Sequence edits in a minibinder against ribose-5-phosphate isomerase B

The target was bacterial ribose-5-phosphate isomerase B.

Target sequence: MKKIAFGCDHVGFILKHEIVAHLVERGVEVIDKGTWSSERTDYPHYASQVALAVAGGEVDGGILICGTGVGISIAANKFAGIRAVVCSEPYSAQLSRQHNDTNVLAFGSRVVGLELAKMIVDAWLGAQYEGGRHQQRVEAITAIEQRRN

Starting binder sequence: QRPRPAKPYTFQGTVKEQMNYLKFLKEKVKNIEDEDTVDQKLYYRVEEQLEEIAEKEGDEEVREYLRTLQ

In silico complex, binder last:
Amino acid sequence: MKKIAFGCDHVGFILKHEIVAHLVERGVEVIDKGTWSSERTDYPHYASQVALAVAGGEVDGGILICGTGVGISIAANKFAGIRAVVCSEPYSAQLSRQHNDTNVLAFGSRVVGLELAKMIVDAWLGAQYEGGRHQQRVEAITAIEQRRN
Amino acid sequence: QRPRPAKPYTFQGTVKEQMNYLKFLKEKVKNIEDEDTVDQKLYYRVEEQLEEIAEKEGDEEVREYLRTLQ
């Protein structure tokens, strides 16, 4: 992935800034959707901004941070075409890309420290979807999403 | 001579959000002498963006804010 939309609530702001710096150092283009201070905000707004950028093809993938990553990931998963995953270690981050074609990574600033967050992000960005036998399960997830009334 | 900001960063905040982020960045860089850090480059990128807004739109609140950072 070469181009990333990034979002967080106020709890995730400090960690987002540090990970943005890490991505920029690695030559990854970052579209920063906010927030940009520690002033209280509501994470569904930022999940929506990132999800729309990913689903609309503006970026290759998205990264989201809140206190745990859980709520912001749930909100992103309400958008058609989004496969968001919460990861607190790099193994599941890597496999989520390889096996599940995840396009949004989430984690919690109260859960992981900066160096672990870098490992999670690097594992996710460095992995590629394998397709093949995994594709039918990814399509089954899409079918569930599409049959909603 | 300010270093050029990192090209692969796009920031789409409101003027108030840009000012808030610039305040945060100023605290990050206030004791750093090495201007090649990413934090310093981001500071100059946001400062440049605010200066352009102040010049183009004649925004006195933005101009006054930028003076307080000197």
């Amino acid at each position: 992935m070469k181009k990333i939309a990034f979002g967080c609530d106020h709890v995730g702001f400090i960690l987002k800034h540090e990970i943005v710096a890490h991505l920029v150092e690695r030559g990854v283009e970052v579209i920063d959707k906010g927030t940009w201070s520690s002033e209280r905000t509501d994470y569904p707004h930022y999940a929506s901004q990132v999800a729309l950028a990913v689903a609309g093809g503006e970026v290759d993938g998205g990264i989201l941070i809140c206190g745990t990553g859980v709520g912001i990931s749930i909100a992103a998963n309400k958008f058609a075409g989004i496969r968001a995953v919460v990861c607190s270690e790099p193994y599941s981050a890597q496999l989520s890309r390889q096996h599940n074609d995840t396009n949004v990574l989430a984690f919690g600033s109260r859960v992981v420290g900066l160096e672990l967050a870098k490992m999670i992000v690097d594992a996710w960005l460095g992995a590629q979807y394998e397709g093949g036998r995994h594709q039918q399960r990814v399509e089954a997830i899409t079918a569930i999403e599409q049959r909603r009334n | 001579q300010r270093p050029r900001p990192a090209k692969p960063y796009t920031f789409q905040g409101t003027v108030k959000e840009q000012m808030n982020y610039l305040k945060f960045l100023k605290e990050k860089v206030k004791n750093i002498e090495d201007e090649d850090t990413v934090d310093q480059k981001l500071y100059y990128r946001v400062e440049e963006q605010l200066e352009e807004i102040a010049e183009k739109e004649g925004d006195e609140e933005v101009r006054e804010y930028l003076r307080t950072l000197q």

All structures and binding effects described here were computed rather than measured.

Step 1. With P8N in place, the binder was predicted to bind the target far better. Pro8, in the loop preceding the binder's strand, had rested against target Glu29 and shared a main-chain hydrogen bond with target Val30. Asn8 kept both contacts, added packing against target Val24 and Val28, and hydrogen-bonded to the backbones of those two valines. Elsewhere, binder Gln12 gained packing against target Lys33, and binder Leu42 against target Ala21. The gain may have come from a closer fit to the end of the target helix and the loop beyond it, although packing and hydrogen bonding could not be separated in this comparison. The variant became the parent sequence, the basis for further edits and comparisons.

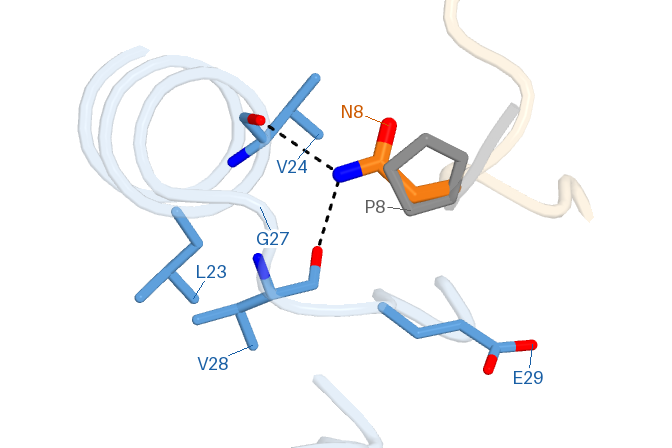
P8N, with the old side chain in gray, the new one in orange, and target residues including Val24, Val28 and Glu29 in blue. Throughout, dashed lines are the polar contacts of just the one model drawn; a bond that most other predictions lack is treated as absent in the text.

Step 2. The edit V38A was predicted to be neutral for binding. Val38, in the binder's second helix, had lain against Ala21, Val24 and Glu25 of the target helix. The smaller alanine no longer reached Val24, but it touched the other two and formed a backbone hydrogen bond with Glu25. The bulk of valine thus appeared dispensable, and the parent sequence was left unchanged.

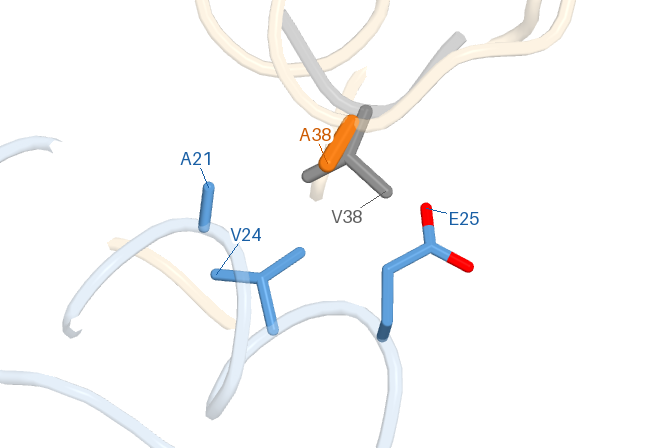
V38A beside target Ala21, Val24 and Glu25.

Step 3. According to the model, Q12E likely had little effect on binding. Gln12, in the binder's strand, had packed against target Ile31 and Lys33, paired with the backbone of Asp32, and hydrogen-bonded to Lys33. Glutamate preserved this arrangement and turned the bond with Lys33 into a salt bridge, but it also placed a negative charge near target Glu58. Attraction and repulsion may have roughly cancelled. The edit was not kept.

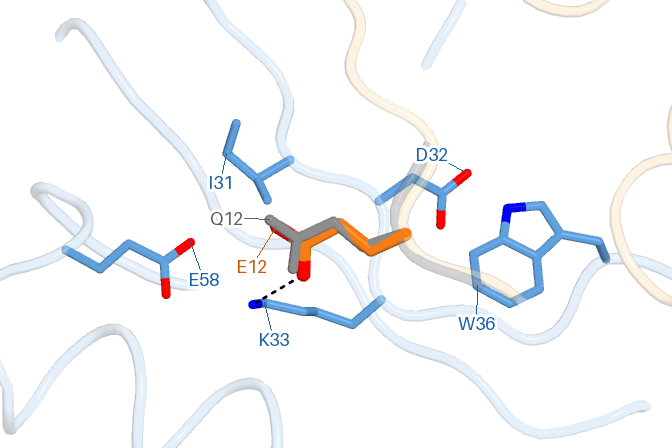
Q12E with target Ile31, Asp32, Lys33 and Glu58.

Step 4. With N31D introduced, the computed affinity for the target held steady. Binder position 31 lay in a loop, where neither asparagine nor aspartate made a lasting contact with the target. The added charge presumably had no partner to act on, and the parent sequence retained Asn31.

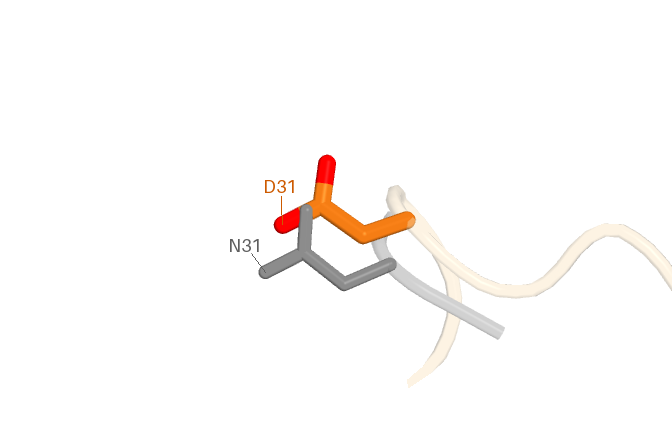
N31D, with no target residue close enough to be drawn.

Step 5. With N8S and Y9E both in place, the binder was expected to bind far worse. The model could not place this variant reliably on the target, so its contacts were unknown. In the parent sequence, Asn8 had fitted against target Val24, Val28 and Glu29, while Tyr9 of the strand had covered target Val20, Val30 and Asp32 and hydrogen-bonded to the aspartate. Serine offered a shorter side chain, and glutamate would have brought a negative charge to a hydrophobic patch bordered by an acid. Either edit, or both, could have caused the loss. Neither was carried forward.

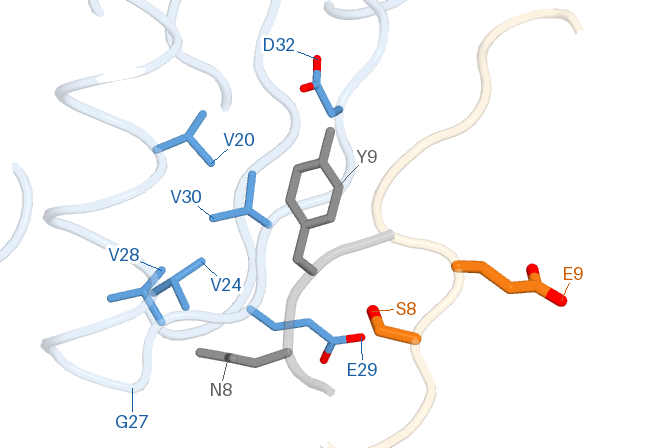
N8S and Y9E laid onto the pose of the parent sequence, near target Val20, Val24, Val28, Glu29, Val30 and Asp32.

Step 6. The paired edits I53K and R63L were predicted to stabilize binding. Position 53 lay in the binder's second helix and position 63 in its third, and neither made a persistent target contact before or after. A hydrogen bond appeared elsewhere, between binder Tyr9 and target Trp36, but the contacts gave no direct explanation for the improvement. An effect on the binder's own helices was possible, and neither edit could be credited alone. Both entered the parent sequence.

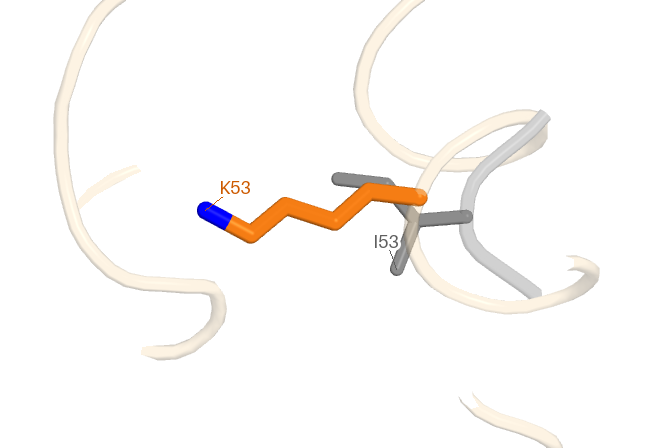
I53K, with no target residue near enough to be shown.

Step 7. The model indicated that R2P likely left binding about the same. The edit exchanged a flexible, charged residue for a rigid one in the loop at the binder's amino terminus. Neither residue engaged the target steadily, which probably accounted for the tolerance. Arg2 was retained.

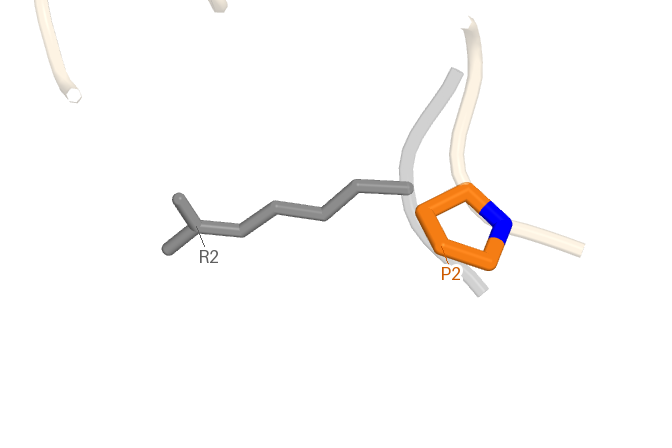
R2P, with no target residue within drawing distance.

Step 8. When Q12E was introduced again, now alongside Lys53 and Leu63, the predicted affinity hardly moved. In this parent sequence, binder Gln12 had hydrogen-bonded to both Lys33 and Glu58 of the target, as an amide can by serving as acceptor and donor. Glutamate gained a salt bridge to Lys33 but faced Glu58 with a like charge, and binder Thr10 lost its packing against target Ile31. A site flanked by both charges seemed to offer an acid no net advantage, and the edit was set aside.

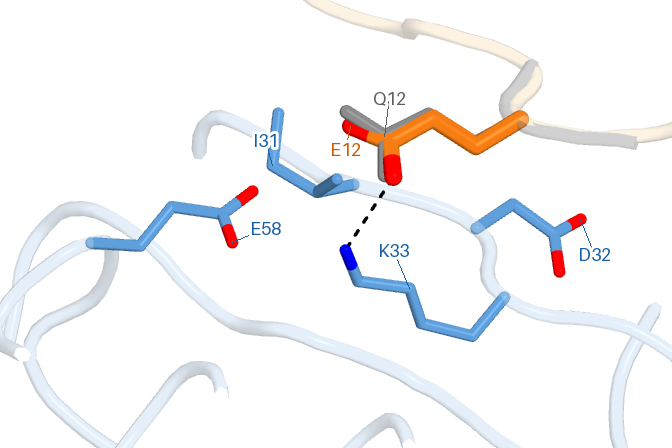
Q12E among target Ile31, Asp32, Lys33 and Glu58.

Step 9. With N8L in place, the binder was predicted to bind about as well as before. Leucine gave up the hydrogen bonds that Asn8 had made to the backbones of target Val24 and Val28. It lay along target Gly27, Val28 and Glu29 and kept the main-chain bond to Val30. The polar contacts of asparagine were therefore apparently replaceable by the packing of a nonpolar side chain of similar size. Asn8 stayed in the parent sequence.

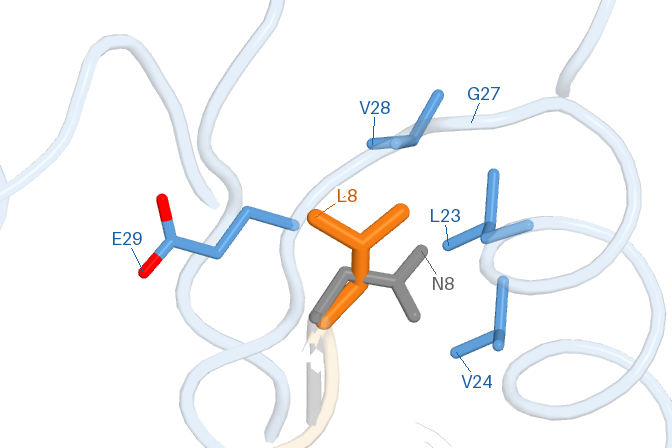
N8L next to target Val24, Gly27, Val28 and Glu29.

Step 10. The combination of N8W and E17L was computed to destabilize binding. Trp8 retained contact with target Val24 and the main-chain bond to Val30, but lost asparagine's other hydrogen bonds and its packing against Val28 and Glu29. In the binder's first helix, Leu17 touched target Trp36, as Glu17 had. Binder Tyr9 also lost its hydrogen bond to Trp36, and binder Leu42 its contact with target Ala21. These changes suggested that the large indole ring fitted the target loop poorly, though a cost from E17L could not be excluded. Both edits were discarded.

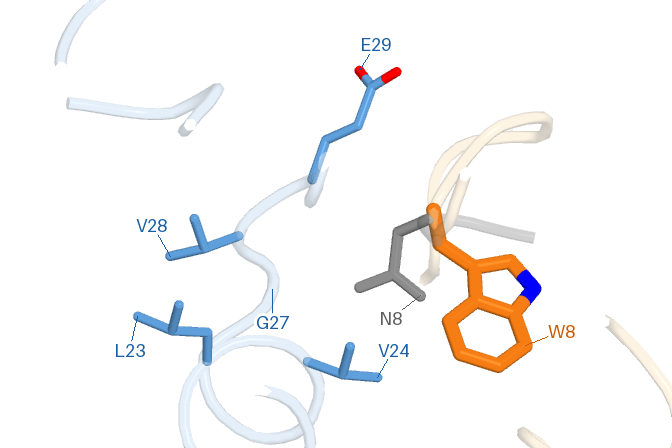
N8W with target Val24, Gly27, Val28 and Glu29.

Step 11. By the model's account, V38K likely made little difference to binding. Lysine kept valine's contacts with target Ala21 and Glu25, lost Val24, and approached the like charge of target Lys118. Binder Lys41 gained a salt bridge to Glu25, and binder Tyr9 reached Val24 while losing its bond to target Trp36. Binder Leu42 no longer touched Ala21. The gains and losses may have balanced, and the parent sequence kept Val38.

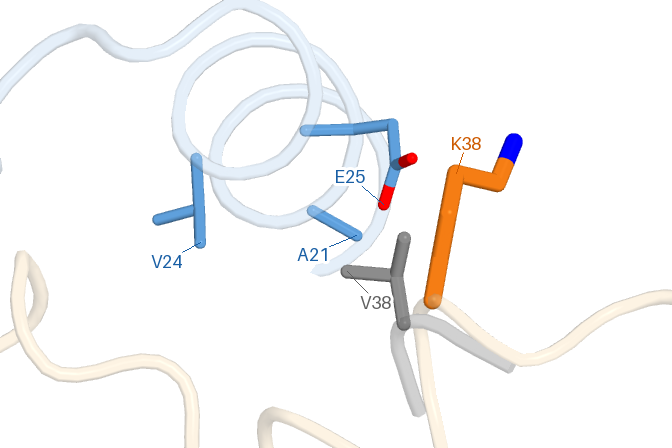
V38K near target Ala21, Val24 and Glu25.

Step 12. With Y9R introduced, the predicted affinity fell sharply. Binder Tyr9 had packed against target Val20, Val30 and Asp32 and hydrogen-bonded to Asp32 and Trp36. Arginine still touched Val20 and formed a salt bridge with Asp32, but it lost the Val30 and Trp36 contacts and brought a positive charge close to target Lys16. Binder Val38 also parted from target Val24. The salt bridge apparently could not compensate for removing an uncharged aromatic ring from this partly hydrophobic site. The edit was not retained.

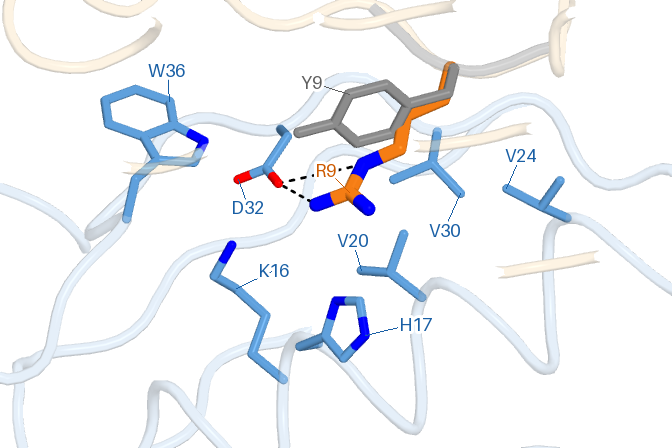
Y9R among target Lys16, Val20, Val30, Asp32 and Trp36.

Step 13. With E17Q in place, the binder was expected to bind much as the parent sequence did. At this position in the first helix, glutamate and glutamine both leaned against target Trp36. The two have nearly the same shape, so the result suggested that the contact did not depend on charge. Glu17 was kept.

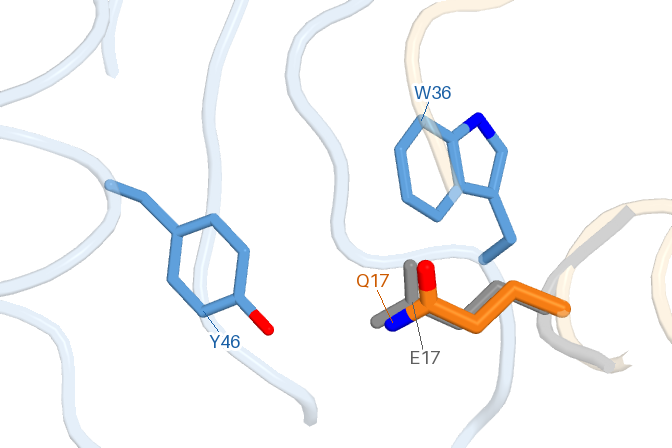
E17Q beside target Trp36 and Tyr46.

Step 14. Together, N8P and Q12E were predicted to be destabilizing for binding. Pro8 held only the main-chain bond to target Val30, forfeiting asparagine's contacts with Val24, Val28 and Glu29. Glu12 formed its salt bridge to target Lys33 but lacked glutamine's bond to Glu58, and binder Thr10 lost contact with target Ile31. Because Q12E alone had been neutral in the same parent sequence, the return to proline was the probable cause. Neither edit was adopted.

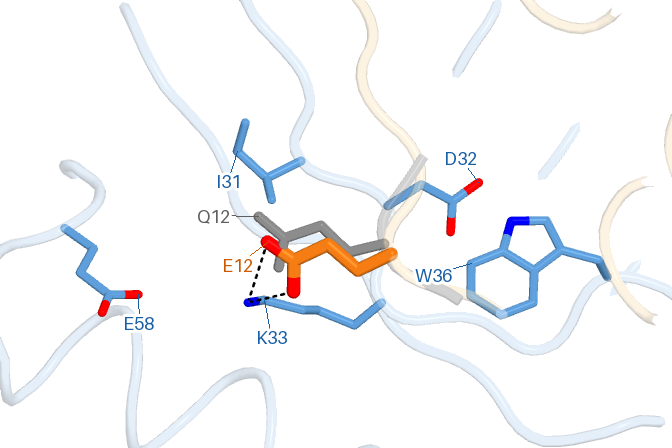
Q12E near target Ile31, Asp32, Lys33, Trp36 and Glu58.

Step 15. The model suggested that V38A, repeated in the current parent sequence, likely had no appreciable effect on binding. Alanine again lost target Val24, stayed against Ala21 and Glu25, and made a backbone hydrogen bond with Glu25. Binder Lys41 gained a salt bridge to that glutamate, while binder Thr10 ceased to pack against target Ile31. The position thus appeared tolerant in both backgrounds, and Val38 remained.

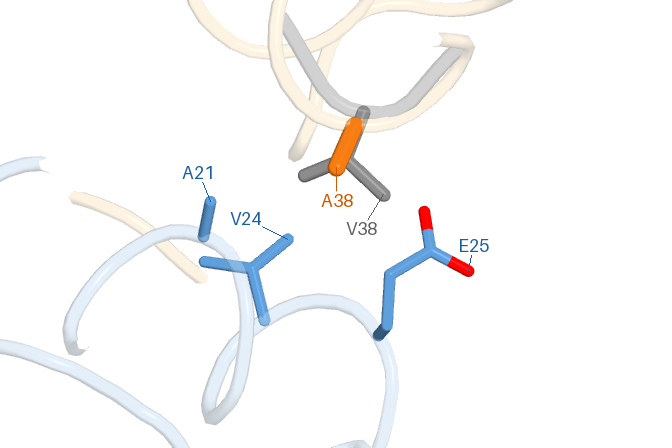
V38A with target Ala21, Val24 and Glu25.

Step 16. With F11L introduced, the computed affinity for the target rose. Leu11, in the binder's strand, packed against target Trp36, as phenylalanine had. Binder Tyr9 gained contact with target Val24 and lost its hydrogen bond to Trp36, and binder Thr10 lost its packing against target Ile31. The smaller side chain may have let the strand settle more favorably, but similar shifts had accompanied neutral edits, so the contacts did not fully explain the gain. The edit joined the parent sequence.

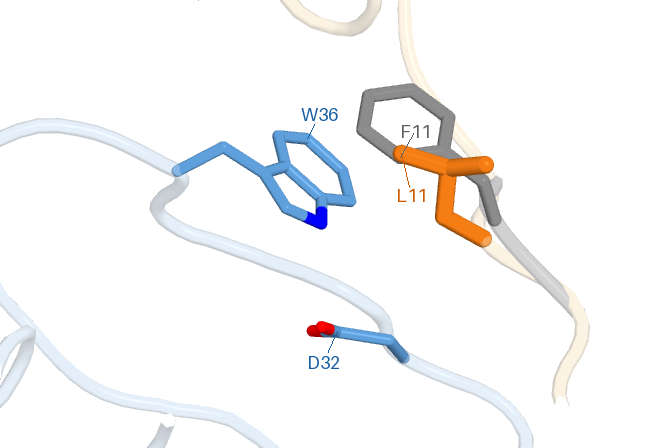
F11L beside target Asp32 and Trp36.

The best design overall carried P8N, F11L, I53K and R63L. It was predicted to bind far better than the starting binder, and its interface was modelled with confidence.

Final binder sequence: QRPRPAKNYTLQGTVKEQMNYLKFLKEKVKNIEDEDTVDQKLYYRVEEQLEEKAEKEGDEEVLEYLRTLQ

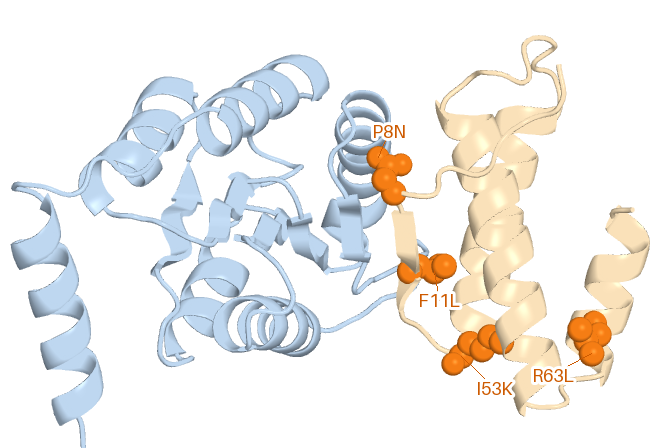
The final complex, with the target in pale blue, the binder in pale orange, and the side chains that differ from the start as orange spheres.

Taken together, the predictions favored a binder that paired its backbone with the target strand at Val30 and Asp32, using binder positions 8, 10 and 12. Of the side chains varied, those at 8 and 9 mattered most. Position 8 did best with a medium-sized residue, asparagine or leucine, lying against target Val28 and Glu29. Position 9 favored tyrosine, which covered target Val20, Val24 and Val30 while hydrogen-bonding to Asp32. At position 11, leucine was preferred to phenylalanine against target Trp36.

The binder's helices completed the modelled interface. Its aromatic Tyr21 and Phe24 together covered target Phe13, Ile14, His17 and Trp36, while its Lys28, Asp39 and Leu42 met target Glu18, His17 and Ala21, respectively. These residues were never varied, so their requirements remained untested. Binder positions 12, 17 and 38 tolerated the single edits tried, and Lys53 and Leu63 were favored as a pair despite making no steady target contact.

The predictions argued against proline at binder position 8 and arginine at position 9. Less certainly, since each came with a second edit, they also disfavored tryptophan at 8 and glutamate at 9. Added salt bridges brought no predicted gain, and the target appeared to favor close-fitting, uncharged side chains along the paired strand.